Scientist: The target is the Streptomyces immunity protein Imm1: MSTASEVRSLSVCARWHDGLVADLERIAAEITAYVRALDESTTLRHHFRHADEEGGLWYIEAVPDRGELTVIKQAELTSAGQLHRYSWEHLEDEHGGLTDRAIDPEEDPLEAIPVEEFQRVWTR

The starting binder is an antibody Fv, its heavy (H:) and light (L:) chains each numbered sequentially: VH: EVQLVQSGAEVKKPGSSVKVSCKASGYTFTNYWISWVRQAPGQGLEWMGEIRPGLGLTYYAQKFQGRVTITADESTSTAYMELSSLRSEDTAVYYCARSEQGDFFLFEYWGQGTLVTVSS VL: NFMLTQPHSVSESPGKTVTISCTRSSGSIGSELVQWYQQRPGSAPTTVIYRNSERPSGVPDRFSGSIDSSSNSASLTISGLKTEDEADYYCQSGDIGSLDTVFGGGTKLTVL

The predicted pose of the binder on its target:
């Protein structure tokens, strides 16, 4: 079983050293283009919230993609109240990054939420 | 310079409504949440609710649910707070404040305040 | 739901140091960022501390903020007190679970 907290620590840069930086930049550009295409072409959207084990909250927007749900926007509200947002416009930083793992609402501990609740967090 | 300029003081009778305006300038109005906060004479500050202009998103503190309506007009960069069924305990100074981006409840810019007096 | 409790008033002489406490009734003080506002009579509040301990531009470094997990409180410390510091001071913190905000009851600082 995967949780949102397990996915949140994944970083493209953290998995490679030395001469792989150019490959990571190319991969990031491909991810950006792919997620941007989904964001611009998809009307059906799902929104979820998840409380992590450190007292923070995760808010995600996901779209149907090849039979799965792909995350296109991810907001992490830390227990301290700091907000970190990831999308095709900003894939990662020193605090985390946009998950590349498909989500399964029946297996993952995610609560479905209205778009308005997601937008209240996303637009800060 | 960021500025929030509010409408003038009002005197109201119990049972009526008041609508206070907050004109924003010096920034992109639709990029920030605006909160309303009130302060009864000699009392502390009390958060009433917030709006994200342009998106039509509003949220109200439980205490004010059903009596407060917060709106915004993008064409004039003006937010409004309307409080209905006024009582004497609604006598207060009403402030608008801009929430800073990246945190939920950081208010760096405030309007000058609007005194609403409710008296019989 | 939680409350933030501040002393009703504090007083101290010019040049001295004062500390204003802000105690959280439930949940951890350290789990949410704390802001501090100064309000002079007839004026809107102004921010003197945000994110527990940071100062906005223009606020003197004699204003400082801190968190004490053992007493579940935040503190605003003003050193080198000046008569212009006489004001009401409010702490404020959020509740990320309900996406709500709470202000403390306020503390009147008198500089004698």
């Amino acid at each position: 079983m995967s949780t949102a907290s397990e996915v949140r620590s994944l970083s493209v840069c953290a998995r490679w050293h030395d001469g792989l930086v150019a490959d990571l930049e190319r991969i990031a550009a491909e991810i950006t283009a792919y997620v941007r295409a989904l964001d611009e072409s998809t009307t059906l959207r799902h929104h979820f919230r998840h409380a992590d084990e450190e007292g923070g909250l995760w808010y995600i927007e996901a779209v149907p993609d090849r039979g799965e749900l792909t995350v296109i926007k991810q907001a992490e509200l830390t227990s301290a109240g700091q907000l970190h947002r990831y999308s095709w416009e900003h894939l990662e930083d020193e605090h985390g990054g946009l998950t590349d793992r498909a989500i399964d609402p029946e297996e993952d501990p995610l609560e479905a939420i209205p778009v308005e609740e997601f937008q209240r967090v996303w637009t800060r | 310079e960021v500025q929030l300029v509010q409408s003038g003081a009002e005197v109201k009778k119990p049972g009526s409504s008041v609508k206070v305006s907050c004109k924003a300038s010096g920034y992109t109005f639709t990029n920030y949440w605006i909160s309303w906060v009130r302060q009864a004479p000699g009392q502390g500050l009390e958060w009433m609710g917030e709006i994200r202009p342009g998106l039509g998103l509003t949220y109200y503190a439980q205490k004010f649910q059903g009596r407060v309506t917060i709106t915004a007009d993008e064409s004039t960069s003006t937010a409004y707070m309307e409080l209905s069924s006024l009582r004497s305990e609604d006598t207060a100074v009403y402030y608008c404040a801009r929430s800073e981006q990246g945190d939920f409840f950081l208010f760096e810019y405030w309007g000058q305040g609007t005194l609403v007096t409710v008296s019989s | 739901n939680f409350m933030l409790t501040q002393p009703h008033s504090v007083s101290e002489s010019p040049g001295k140091t004062v500390t204003i406490s802000c105690t959280r009734s439930s949940g951890s003080i350290g789990s949410e960022l704390v802001q501090w506002y100064q309000q002079r009579p007839g004026s809107a509040p102004t921010t003197v501390i945000y994110r527990n301990s940071e100062r906005p531009s223009g606020v003197p470094d004699r204003f400082s903020g801190s968190i004490d997990s053992s007493s579940n409180s935040a503190s605003l410390t003003i050193s080198g007190l000046k008569t212009e510091d006489e004001a009401d001071y409010y702490c404020q913190s959020g509740d990320i679970g309900s996406l709500d905000t709470v202000f403390g009851g306020g503390t009147k600082l008198t500089v004698l």

Colleague: Nothing here is measured; all structures and effects on binding are a model's predictions.

Scientist: L:Ser31, in CDR-L1, only grazes the target's Ser79, Ala80 and Gly81. Does L:Ser31Pro favour binding or disfavour it?

Colleague: Neither, the prediction suggests. Proline makes a backbone-to-backbone hydrogen bond with Ala80, but that apparently adds little. The starting design remains our template, the best so far on which each variant is built.

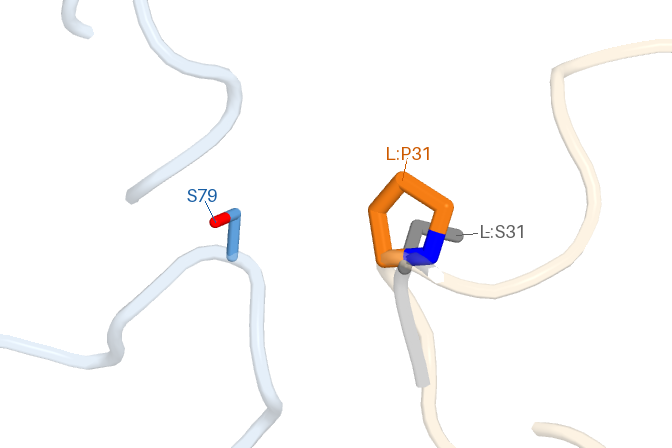
L:Ser31Pro beside target Ser79, with the old side chain gray, the new one orange and the target blue. Dashes in these pictures mark polar contacts in a single prediction; the text counts only contacts that most of the models share.

Scientist: H:Phe104, in CDR-H3, rests against target Leu77, Val121 and Arg124. L:Leu99, in CDR-L3, touches Arg120 and hydrogen-bonds to it through its backbone. Briefly, what is the expected effect of H:Phe104Trp + L:Leu99Trp?

Colleague: It is expected to diminish binding greatly. The model cannot place this variant reliably on the target. The larger rings may not fit, though neither edit can be blamed alone.

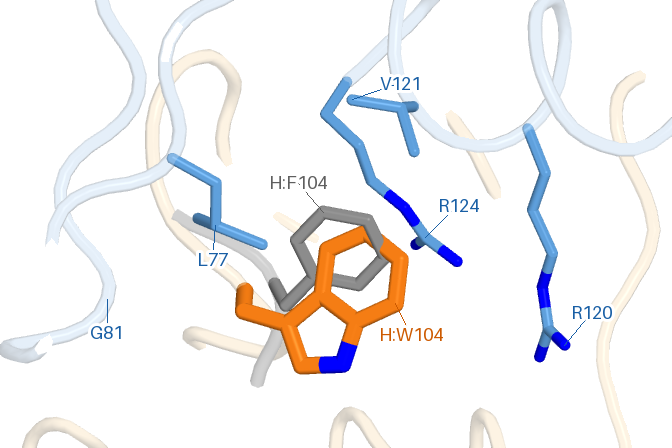
H:Phe104Trp among target Leu77, Gly81, Arg120, Val121 and Arg124.

Scientist: H:Leu57, in CDR-H2, lies against Glu116 and Gln119 on a target helix. What's H:Leu57Met likely to do to binding?

Colleague: Likely nothing, so the template stays. Methionine keeps the contact with Gln119 but not Glu116, while L:Leu99 picks up target Val121. These small shifts may offset each other.

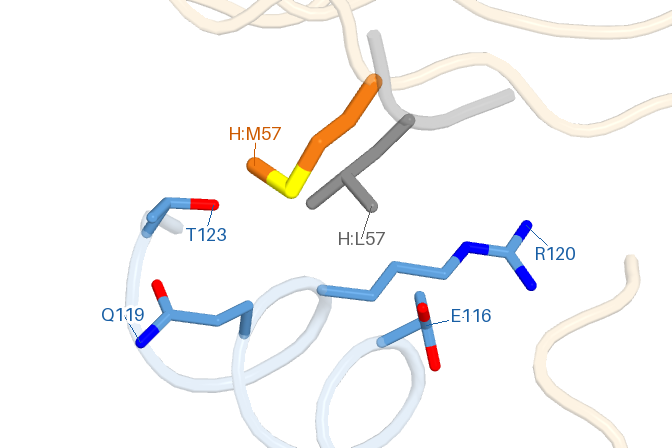
H:Leu57Met with target Glu116, Gln119, Arg120 and Thr123.

Scientist: H:Arg52, in CDR-H2, leans on target Thr123 and hydrogen-bonds to its side chain and backbone. H:Gly102, in CDR-H3, pairs backbone to backbone with Leu83 on a target strand. How would you categorise H:Arg52Gly + H:Gly102Leu?

Colleague: As predicted to reduce affinity. H:Gly52 has no lasting contact, and H:Leu102 merely brushes Leu83 and Arg85. H:Trp33 gains a hydrogen bond to the Thr123 backbone, but H:Phe104 loses Val121 and L:Leu33 loses its backbone bond to Ala80. The cost could come from emptying H:52, from losing the strand pairing, or from both.

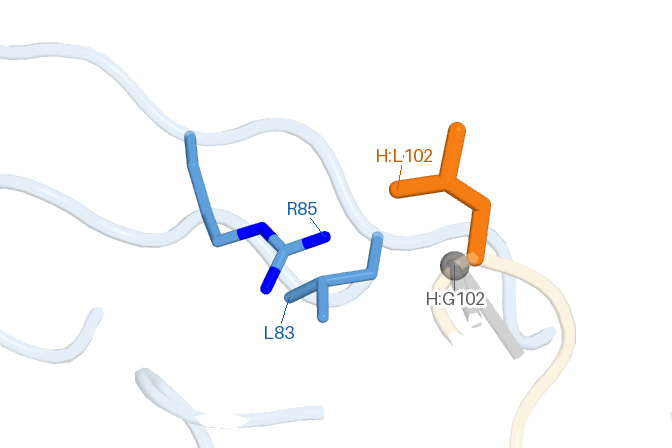
H:Gly102Leu next to target Leu83 and Arg85.

Scientist: Back to H:Phe104, between target Leu77, Val121 and Arg124. With H:Phe104Gln alone, is binding tightened or loosened?

Colleague: Greatly loosened, by the look of the prediction. No trustworthy bound arrangement emerges. Leucine, valine and the hydrocarbon stem of arginine offer a greasy surface, which probably suits a flat aromatic ring much better than a flexible polar amide.

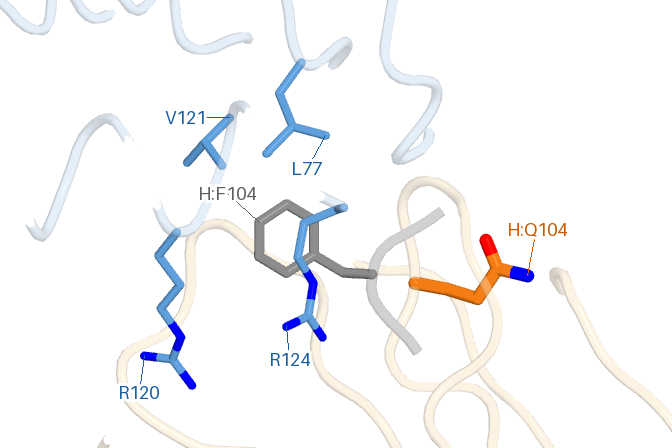
H:Phe104Gln among target Leu77, Arg120, Val121 and Arg124.

Scientist: H:Trp33, in CDR-H1, lies against target Arg120 and Arg124 and hydrogen-bonds to Thr123. H:Asp103, in CDR-H3, only skims Gly81, Gln82 and Arg124. Imagine the template with just H:Trp33Glu + H:Asp103Gln. How would its affinity compare?

Colleague: Its predicted affinity is lower. H:Glu33 touches Arg124 and forms a salt bridge with it, but gives up Arg120 and Thr123, while H:Gln103 stays peripheral. H:Gln101 also loses its contact with Arg124, and L:Leu33 its backbone bond to Ala80. A charge pair may be poor compensation for tryptophan's broad face, although the two edits are not separated.

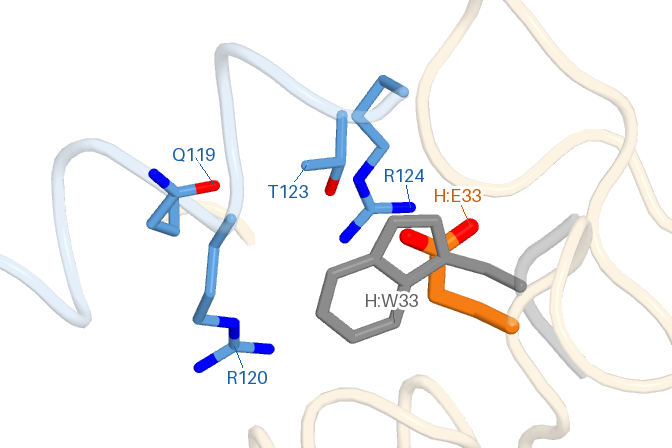
H:Trp33Glu with target Gln119, Arg120, Thr123 and Arg124.

Scientist: L:Leu33, in CDR-L1, sits against Ala80 in a target loop, their backbones hydrogen-bonded. Does L:Leu33Asp favour binding or disfavour it?

Colleague: It favours binding in the prediction, and this variant becomes the template. Aspartate keeps both Ala80 contacts and adds a hydrogen bond to target Gln82. In CDR-H3, H:Ser99 now hydrogen-bonds to Arg124, H:Phe104 pairs its backbone with Gly81, and H:Phe105 settles against Gly81. A smaller, polar side chain may let both antibody loops seat more closely.

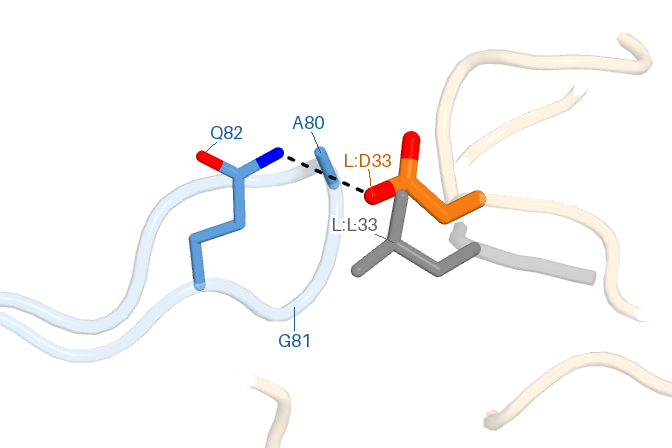
L:Leu33Asp beside target Ala80, Gly81 and Gln82.

Scientist: H:Ser99 has that bond to target Arg124, while L:Glu32, in CDR-L1, hardly reaches Ser79 and Ala80. In short, what is the expected effect of H:Ser99Met + L:Glu32Val?

Colleague: It is expected to enhance binding, and both edits join the template. Methionine lies against Arg124 in place of the hydrogen bond, and valine remains marginal. The backbones of H:Gln101 and H:Phe104 gain bonds to Arg85 and Arg124 respectively, while that of L:Ser31 loses one to Ser79. Better packing around Arg124 could explain the gain, but so could removing the glutamate's charge.

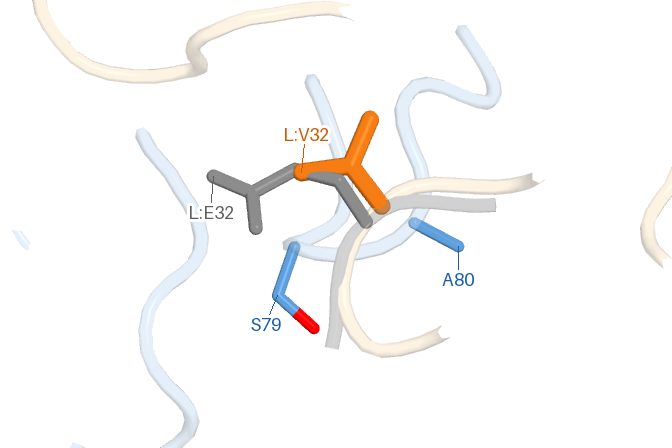
L:Glu32Val near target Ser79 and Ala80.

Scientist: H:Arg52 still touches and hydrogen-bonds to target Thr123. What's H:Arg52Gln likely to do to binding?

Colleague: Likely enhance it, so the template takes this edit too. Glutamine stays against Thr123 without the hydrogen bonds, and H:Leu55 shifts from Thr123 to Gln119. Those contacts don't explain an improvement. Perhaps it helps to shed a positive charge near target Arg120 and Arg124 while keeping the packing that glycine could not supply.

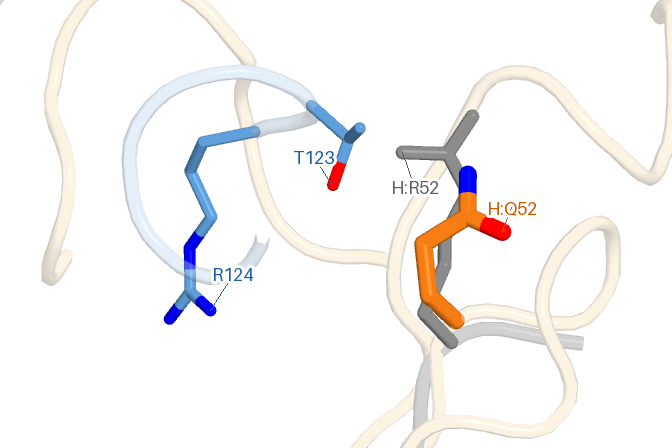
H:Arg52Gln with target Thr123 and Arg124.

Scientist: L:Arg51, in CDR-L2, rests on target Gln82. Categorise L:Arg51Leu: affinity-enhancing, affinity-reducing or affinity-neutral.

Colleague: Strongly affinity-reducing, as modelled. Leucine scarcely reaches Gln82, and H:Met99 loses its contact with Arg124. The penalty is larger than these changes suggest. The long, polar arginine may also support CDR-H3, but that is an inference.

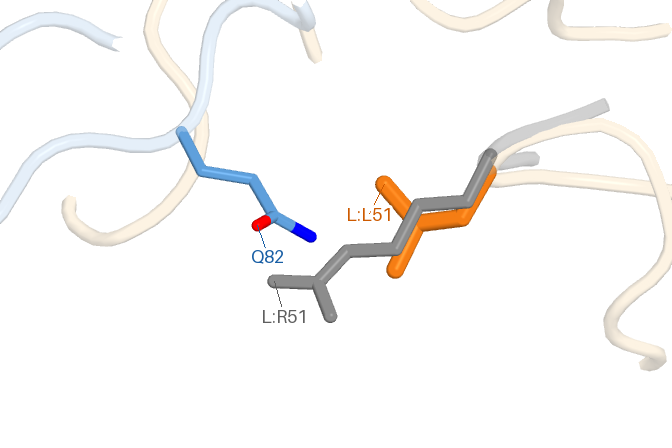
L:Arg51Leu next to target Gln82.

Scientist: H:Gly102 pairs with the backbone of target Leu83, and L:Asp33 engages Ala80 and Gln82. With H:Gly102Phe + L:Asp33Ser, is binding tightened or loosened?

Colleague: Seemingly neither in the prediction, so the template stands. Phenylalanine preserves the Leu83 pairing, which therefore doesn't require glycine. Serine keeps the backbone pairing with Ala80 and adds another bond to that backbone, but gives up the Ala80 packing and the Gln82 bond. H:Tyr59 gains a bond to the backbone of target Glu117. Each edit may be harmless, or their effects may cancel.

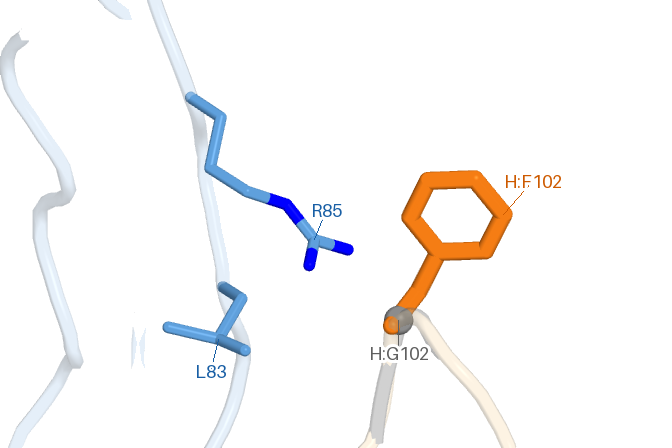
H:Gly102Phe beside target Leu83 and Arg85.

Scientist: H:Leu57 still lies on target Glu116 and Gln119. Imagine a variant differing from the template only by H:Leu57Ile. How would its affinity compare?

Colleague: Predicted affinity is comparable, and leucine stays. Isoleucine touches the same two residues, and H:Tyr59 again gains the Glu117 backbone bond. This spot seems to accept similarly sized hydrophobic side chains whatever their branching.

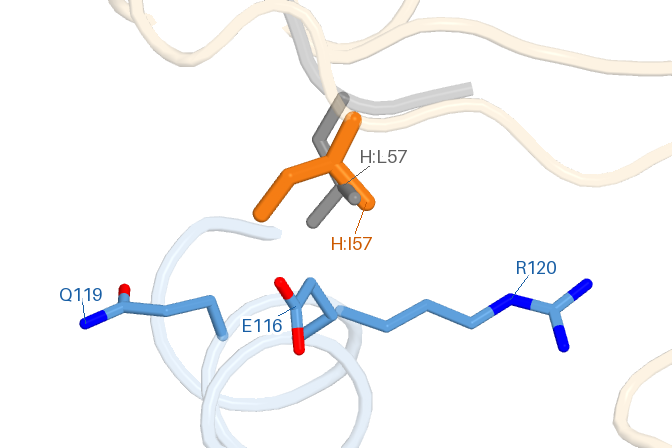
H:Leu57Ile with target Glu116, Gln119 and Arg120.

Scientist: H:Glu50, in CDR-H2, forms salt bridges with target Arg120 and Arg124. Does H:Glu50Arg favour binding or disfavour it?

Colleague: It is predicted to disfavour binding heavily. The model finds no convincing way to seat this variant. Reversing the charge presumably replaces attraction to both arginines with repulsion, and adds bulk too.

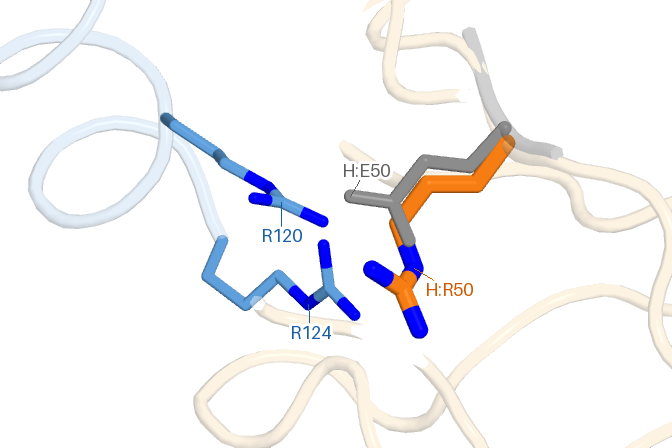
H:Glu50Arg laid onto the template's pose, with target Arg120 and Arg124.

Scientist: L:Ser98, in CDR-L3, hydrogen-bonds through its backbone to target Arg120. In brief, what is the expected effect of L:Ser98His?

Colleague: It is expected to have essentially no effect, so serine stays. Histidine loses the bond and only brushes Arg120. That bond is probably dispensable because several other antibody residues hold the same arginine.

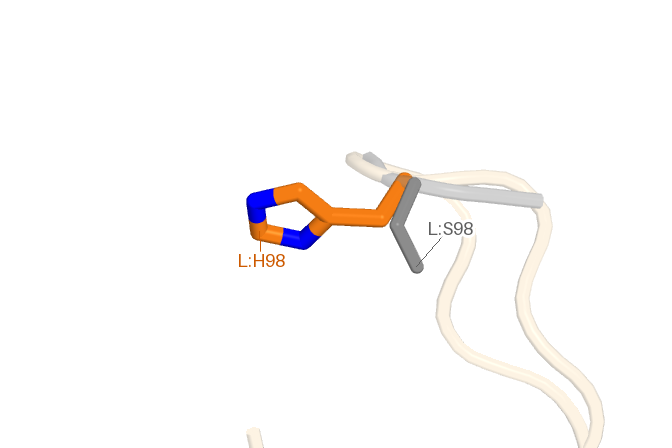
L:Ser98His, with no target residue close enough to be drawn.

Scientist: Which design is best overall?

Colleague: The one carrying L:Leu33Asp + H:Ser99Met + L:Glu32Val + H:Arg52Gln. It is predicted to bind far better than the start, with a confidently modelled interface: VH: EVQLVQSGAEVKKPGSSVKVSCKASGYTFTNYWISWVRQAPGQGLEWMGEIQPGLGLTYYAQKFQGRVTITADESTSTAYMELSSLRSEDTAVYYCARMEQGDFFLFEYWGQGTLVTVSS VL: NFMLTQPHSVSESPGKTVTISCTRSSGSIGSVDVQWYQQRPGSAPTTVIYRNSERPSGVPDRFSGSIDSSSNSASLTISGLKTEDEADYYCQSGDIGSLDTVFGGGTKLTVL

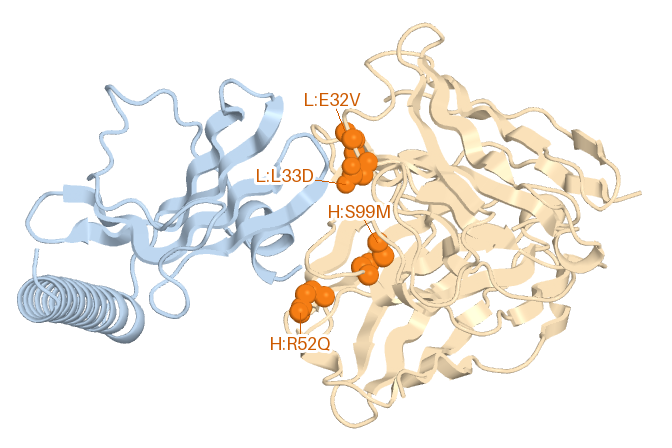
The whole final complex, with the target pale blue, the binder pale orange and side chains that differ from the start as orange spheres.

Scientist: What does this target want from a binder?

Colleague: The predictions favour surrounding target Arg120 and Arg124 with an acid at H:50 and broad packing surfaces: phenylalanine at H:104, which also covers Leu77 and Val121, and probably H:Trp33, H:Met99 and L:Leu99, though those were varied only in paired edits. Along the target helix, they prefer neutral glutamine to arginine at H:52 and accept leucine, isoleucine or methionine at H:57.

At target Ala80 to Leu83, they favour backbone pairing from L:33, H:102 and H:104, a small polar side chain such as aspartate at L:33, and arginine at L:51. The edits at L:31 and L:98 make little difference. The predictions argue against a positive charge at H:50, glutamine at H:104 and leucine at L:51. Less specifically, they warn against tryptophans at both H:104 and L:99, and against combinations that remove the H:33 ring or the whole H:52 side chain.